Student: What is the target?

Tutor: A copper-binding plastocyanin-like protein from Haloferax mediterranei, or possibly one domain of it. The site is mostly loops, with a little helix and strand.

Student: The target sequence is: MLTRRQALVRGVTASLFSSIAGCTATSRTPKQRTVRMTDDLRFEPETLRVSTDTTVVWENPTSASHTVTAIMERIPENATYFASGDFDSEREARNHSNKGLIRPDETYTHRFRESGTYDYVCLPHEQSRMAGTIVVDAGETK

The starting binder, a nanobody numbered sequentially along its chain, is: QVQLQESGGGLVQAGGSLRLSCAASGSISNAIFMGWYRQAPGKQREFVAISDVGGGAYAGSVKGRFTISRDNAKNTVYLQMNSLEPEDTAVYYCNVYRNGRQYWGQGTQVTVSA

A model of the two together, with the target as the first chain:
Amino acid sequence: MLTRRQALVRGVTASLFSSIAGCTATSRTPKQRTVRMTDDLRFEPETLRVSTDTTVVWENPTSASHTVTAIMERIPENATYFASGDFDSEREARNHSNKGLIRPDETYTHRFRESGTYDYVCLPHEQSRMAGTIVVDAGETK
Amino acid sequence: QVQLQESGGGLVQAGGSLRLSCAASGSISNAIFMGWYRQAPGKQREFVAISDVGGGAYAGSVKGRFTISRDNAKNTVYLQMNSLEPEDTAVYYCNVYRNGRQYWGQGTQVTVSA
Repeated sequence: MLTRRQALVRGVTASLFSSIAGCTATSRTPKQRTVRMTDDLRFEPETLRVSTDTTVVWENPTSASHTVTAIMERIPENATYFASGDFDSEREARNHSNKGLIRPDETYTHRFRESGTYDYVCLPHEQSRMAGTIVVDAGETK
Repeated sequence: QVQLQESGGGLVQAGGSLRLSCAASGSISNAIFMGWYRQAPGKQREFVAISDVGGGAYAGSVKGRFTISRDNAKNTVYLQMNSLEPEDTAVYYCNVYRNGRQYWGQGTQVTVSA
């Protein structure tokens, strides 16, 4: 308690410190949600529900490499394709899967702009049913 | 294109050890993921261990008891299994993922008696 009171109250914060006055736009904090990859070959949560304009971060805290690869026929037609390695199509992601690896302690991110359901898989662990879904609801911008 | 053959299975008493080998007919030096899966009667195939260029992972039930390794010069992947338990009884399958394709062996039986 003393350090916070001494730093803020006694440190003449009222006389020299400028407040960050440009914070009116911060009421629209960018939304970010996290999916973790697990040692038992899962995405957690397996289904993540977000609003439009949300950035999803896939974190790999495991000892193995993984991919995040959208299934082209299982995303909205007007959506931007997404895959780790930043491929433009599922075909290219599958043909160059080594370039899509999310190694231990790495991340992959994607910002979802279009509402709808987005299914994805981990390519090397697809046979173990390592798959997930992002459900993007229409925006809540008010 | 890549053919995999497992060996080294057998009958062992609980607490014992086995070393499984998986010989590949083609080069595995470019394989990104190499691993072991197992299937007990009436159950789905389950993950045991995987190795890649950056490390590997183990199923929780085998951590500390099993070790995966590879010898690229011999085109072989290994699974050292220590402190075996009856619940480790299964057919063990070698798996290689290369160039967007999965390759599976035919399996080797491991039976752990009480």

How are its mutants judged?

Tutor: Every structure and binding outcome here is a computer prediction, and none is a measurement. The starting design has no reliable modelled pose.

Student: Take G56A+A57I in CDR2, where neither original residue has contacts we can trust. Is it predicted to bind worse than the start?

Tutor: No, better, and it becomes the best design so far. I57 packs against the target's D39, L41 and A64, while A56 grazes its S63. The larger hydrophobic side chain plausibly anchors the loop, though this mutant cannot separate the changes.

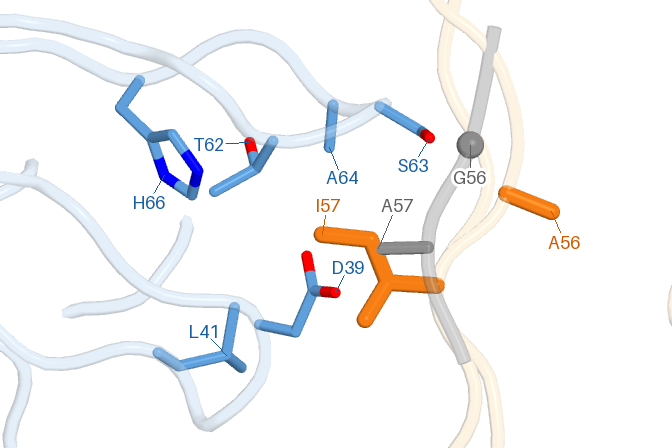
G56A+A57I beside target D39, L41, S63 and A64, with old side chains gray, new ones orange and target residues blue. Here and below, any dashes link polar atoms that lie close in one sampled model; the text goes by what most predictions agree on, which may be fewer bonds.

Student: I32 in CDR1 rests against target N98. Does I32K retain, exceed or fall short of the predicted binding of the best design so far?

Tutor: It falls far short and is dropped. No dependable pose remains. A long, charged lysine may be a poor substitute for compact nonpolar packing, especially with the target's positive R103 nearby.

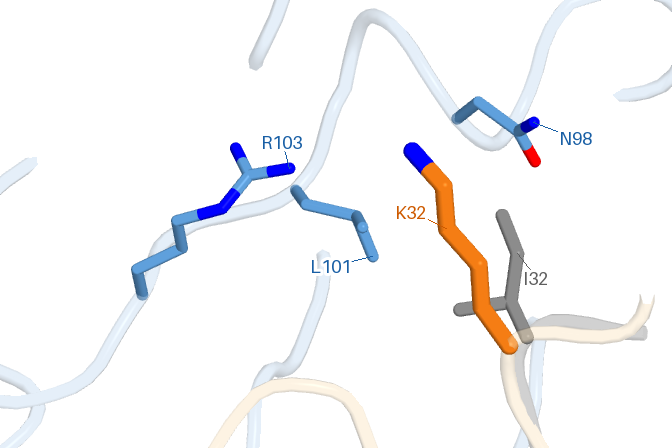
I32K laid onto the earlier design's pose, with target N98, L101 and R103.

Student: G54 in CDR2 only brushes target S63, S65 and P104. Is predicted binding diminished by G54A?

Tutor: No, it is greatly enhanced, so the change stays. A54 packs against target P104, and I57 now also reaches target T62. A methyl group seems to fit against the proline ring, and it may steady the loop.

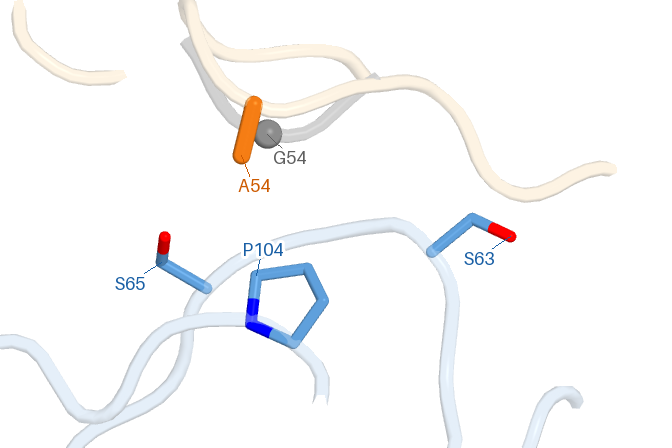
G54A with target S63, S65 and P104.

Student: Consider F33I+I50F+G55D+A56S. F33 lies against target S65, L101, P124 and H125, and I50 against L41 and H125. G55 makes a backbone-to-backbone hydrogen bond with target S63, which A56 grazes. Is this modelled as worse than the best design so far?

Tutor: Yes, far worse, and it is discarded. The model finds no convincing pose. Reshaping two packing residues while replacing a glycine probably disturbs the fit, but no single change can be blamed.

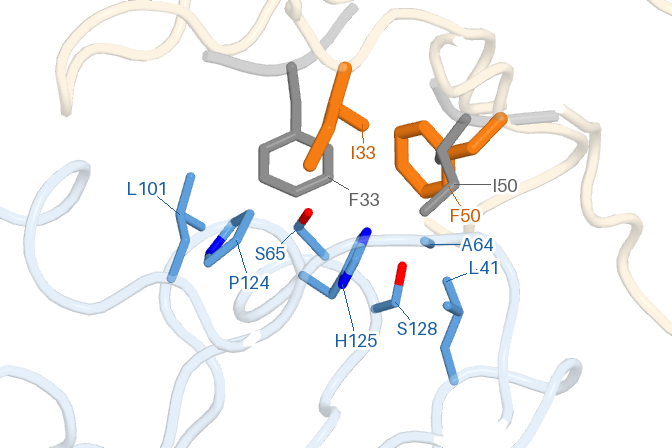
F33I and I50F with target L41, S65, L101, P124 and H125.

Student: V53 in CDR2 has no lasting contact with the target. Does V53D match, exceed or fall short of the best design so far?

Tutor: It exceeds it in predicted binding and is carried forward. D53 forms a salt bridge with target R103, and I57 picks up packing on target L41. Pairing an idle position with an opposite charge likely explains the gain.

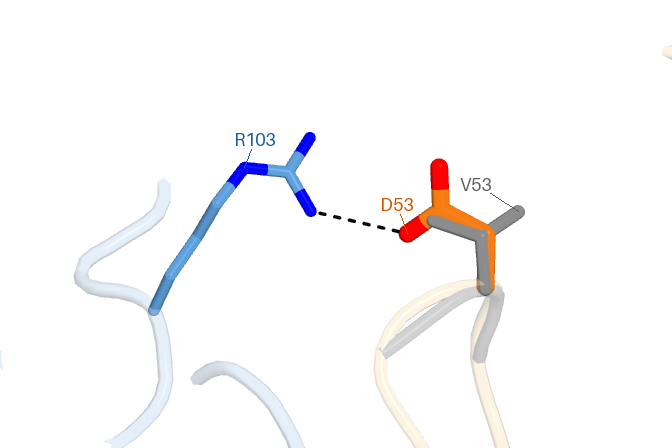
V53D with target R103.

Student: Next is M34V+R98L+N99G+Q102H. M34 in CDR1 and R98 in CDR3 make no steady target contact, and N99 skims target R94. Q102 hydrogen-bonds to the backbone of target P124 and packs against Q127. Is computed binding diminished?

Tutor: No, it is enhanced, and all four changes are kept. H102 hydrogen-bonds to the backbone of target L123 and packs against P124 and Q127, while V34, L98 and G99 hold no steady contact. The histidine ring may suit that loop, but the others could act indirectly, so the credit is shared.

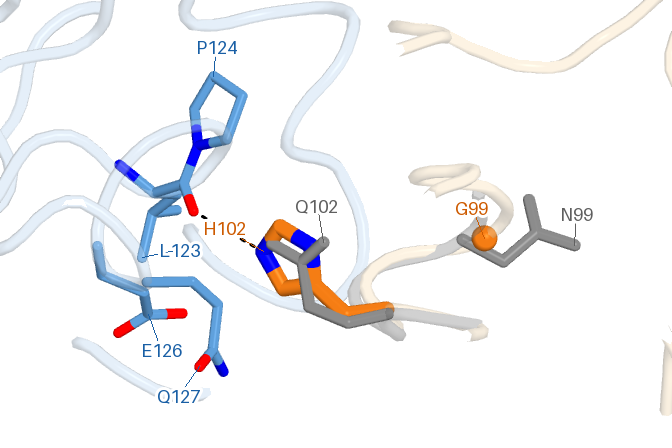
Q102H and N99G with target L123, P124, E126 and Q127.

Student: A54 sits against target P104, and G55 has its backbone bond to target S63. Is A54L+G55A predicted to be worse than the best design so far?

Tutor: Yes, much worse, so neither is adopted. L54 leaves P104 and merely grazes target R103, and A55 packs on S63 without the hydrogen bond. Binder Y37 gains target Q127, but F33 and D52 lose target A64, and I50 loses L41. The turn probably lacks room for this combined bulk.

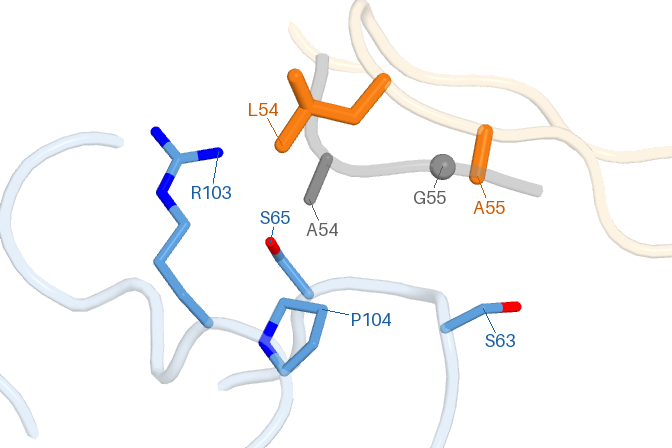
A54L+G55A with target S63, S65, R103 and P104.

Student: I32 now packs against target S97, N98 and L101. Does I32N retain, exceed or fall short of the current predicted binding?

Tutor: It falls short, and I32 stays. N32 only brushes S97 and N98, and F33 loses target A64. New contacts from framework Q44 and R45 to target R129 evidently don't compensate. Asparagine is similar in size to isoleucine, which suggests that nonpolar character matters here.

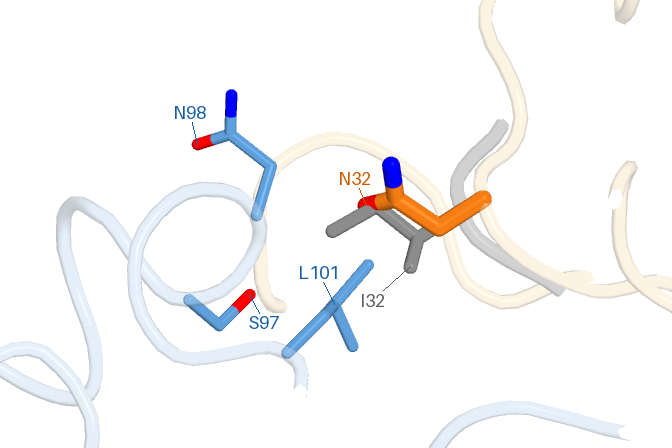
I32N with target S97, N98 and L101.

Student: I32V+Y58E alters that same packing residue, along with Y58 in CDR2, which lightly touches target D39. Is modelled binding diminished?

Tutor: No, it is about the same, and the best design so far stands. V32 keeps target N98 and L101 but not S97, E58 has no steady contact, and D52 loses target A64. Valine seems to preserve enough nonpolar packing, although the two changes could be offsetting each other.

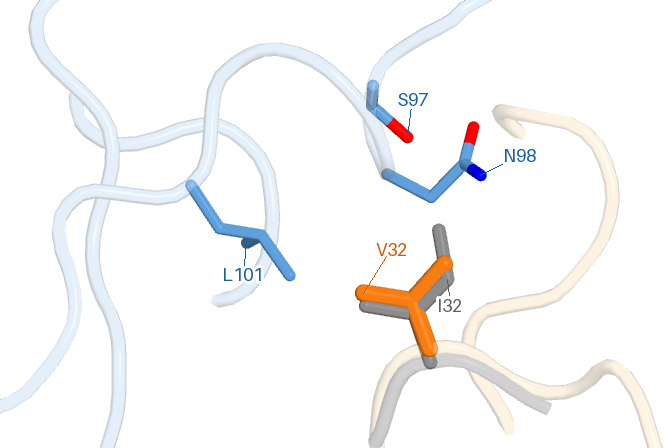
I32V with target S97, N98 and L101.

Student: I57 is nestled against target D39, L41, T62 and A64. Is I57R predicted to bind worse?

Tutor: Yes, far worse, and it is rejected. No trustworthy pose is found. Although D39 offers an opposite charge, arginine is probably too long and polar for this patch.

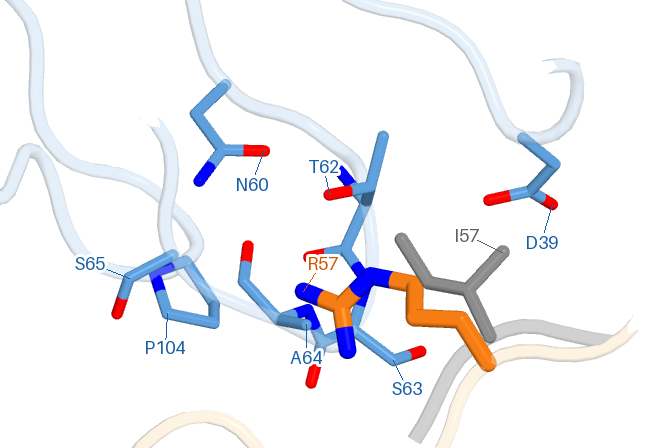
I57R laid onto the earlier design's pose, with target D39, T62, S63 and A64.

Student: And I57A, at that same patch? Does it hold, exceed or fall short of the best design so far?

Tutor: Its predicted binding falls far short, so I57 remains. A57 just grazes target D39. This undoes one of the first mutant's changes alone, and supports the idea that isoleucine's nonpolar bulk anchors CDR2.

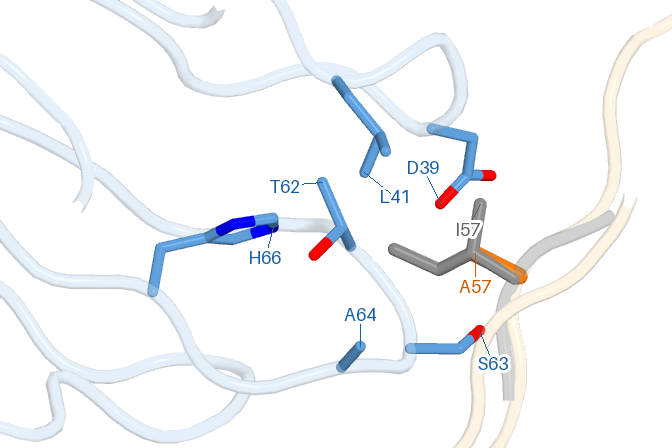
I57A with target D39, L41, T62 and A64.

Student: Y97 in CDR3 hydrogen-bonds to target S97 and packs against S97, L123 and P124. Is expected binding diminished by Y97F?

Tutor: No, it is essentially undiminished, though the change isn't taken up. F97 keeps the packing without the hydrogen bond, and H102 gains packing and a hydrogen bond with target E126. The ring appears to matter more than the hydroxyl, unless that gain masks a loss.

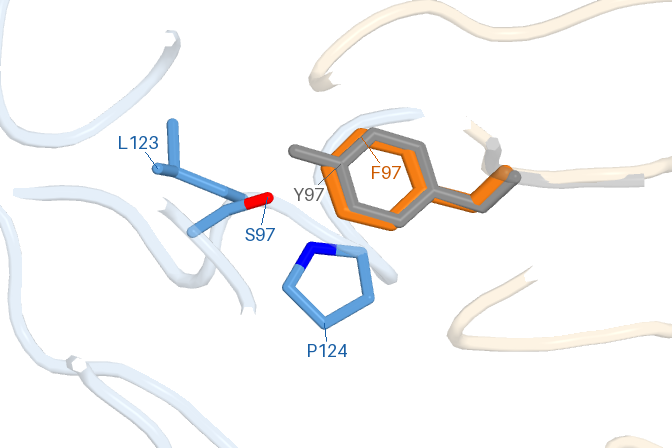
Y97F with target S97, L123 and P124.

Student: F33 in CDR1 now contacts target A64, S65, P124 and H125. Is F33W computed to be worse than the best design so far?

Tutor: Yes, worse, and it is set aside. W33 hydrogen-bonds to the backbone of target S65 and packs against S65, T67, L101 and P124, leaving A64 and H125. Binder D52, H102 and W104 gain contacts, but I32 and Y97 both lose target S97. The larger ring seems to shift the surrounding fit.

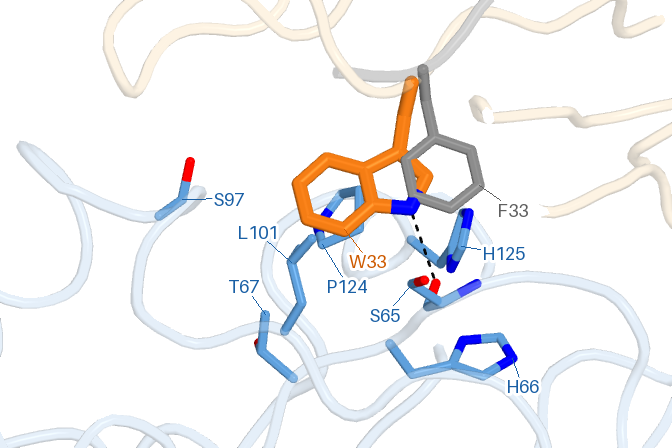
F33W with target S65, T67, S97, L101, P124 and H125.

Student: Does F33L, replacing the same ring, retain, exceed or fall short of the binding predicted with phenylalanine?

Tutor: It falls short and isn't kept. L33 packs only against target P124, I50 loses target L41, and D52 loses a hydrogen bond to target S65. Leucine is hydrophobic, but probably cannot fill the space as the flat ring does.

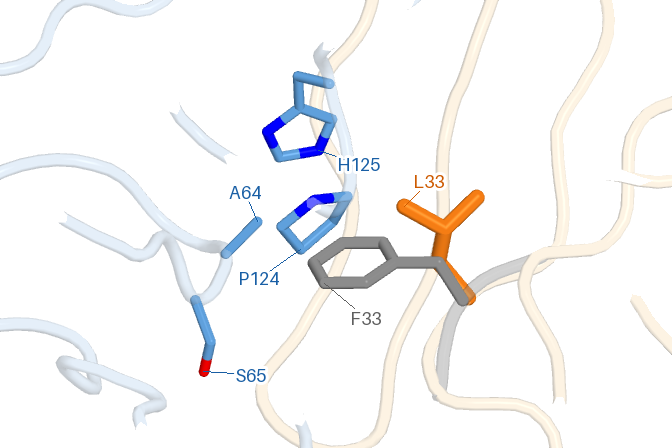
F33L with target A64, S65, P124 and H125.

Student: F33Y adds a hydroxyl to that ring. Is predicted binding diminished?

Tutor: Yes, greatly, so F33 stays. Y33 hydrogen-bonds to the backbone of target P124 and packs against P124 and H125, but loses A64 and S65. D52 again loses a hydrogen bond to S65. Accommodating the hydroxyl may displace the ring, though the contacts don't fully explain so large a drop.

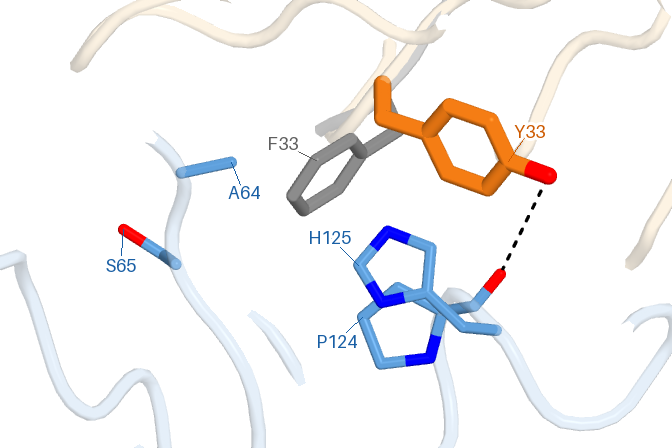
F33Y with target A64, S65, P124 and H125.

Student: Which design is best overall?

Tutor: The one carrying M34V+V53D+G54A+G56A+A57I+R98L+N99G+Q102H. It is predicted to bind far better than the start, with a confidently modelled interface. Its sequence is: QVQLQESGGGLVQAGGSLRLSCAASGSISNAIFVGWYRQAPGKQREFVAISDDAGAIYAGSVKGRFTISRDNAKNTVYLQMNSLEPEDTAVYYCNVYLGGRHYWGQGTQVTVSA

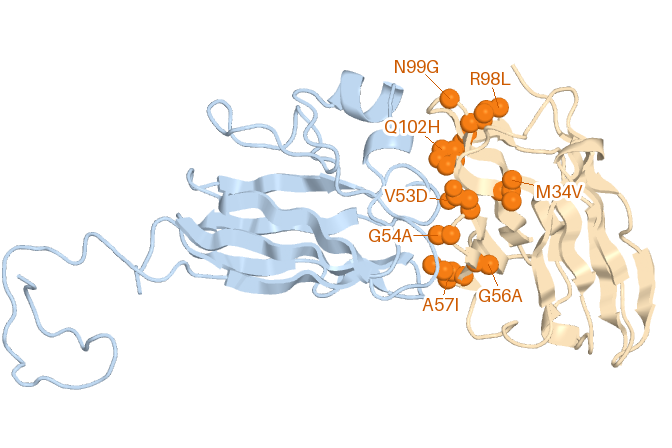
The final complex, with the target pale blue, the binder pale orange and side chains that differ from the start as orange spheres.

Student: What does this target want from a binder?

Tutor: The predictions favor closely fitted nonpolar side chains: isoleucine at 57 against target D39, L41, T62 and A64, phenylalanine at 33 against target A64, S65, P124 and H125, and isoleucine or perhaps valine at 32 against target N98 and L101. Either tyrosine or phenylalanine serves at 97, beside target L123 and P124.

In CDR2 they favor an acidic residue at 53 for target R103, and a small A54 and G55 against target P104 and S63. Binder D52 hydrogen-bonds to target S65, H102 to the backbone of target L123, and Y37 to target S128, while F47, I50 and W104 add packing, though none of these is changed alone.

They disfavor lysine or asparagine at 32, arginine or alanine at 57, enlarging 54 and 55 together, and tryptophan, leucine or tyrosine at 33, where a new hydrogen bond does not appear to repay a poorer fit.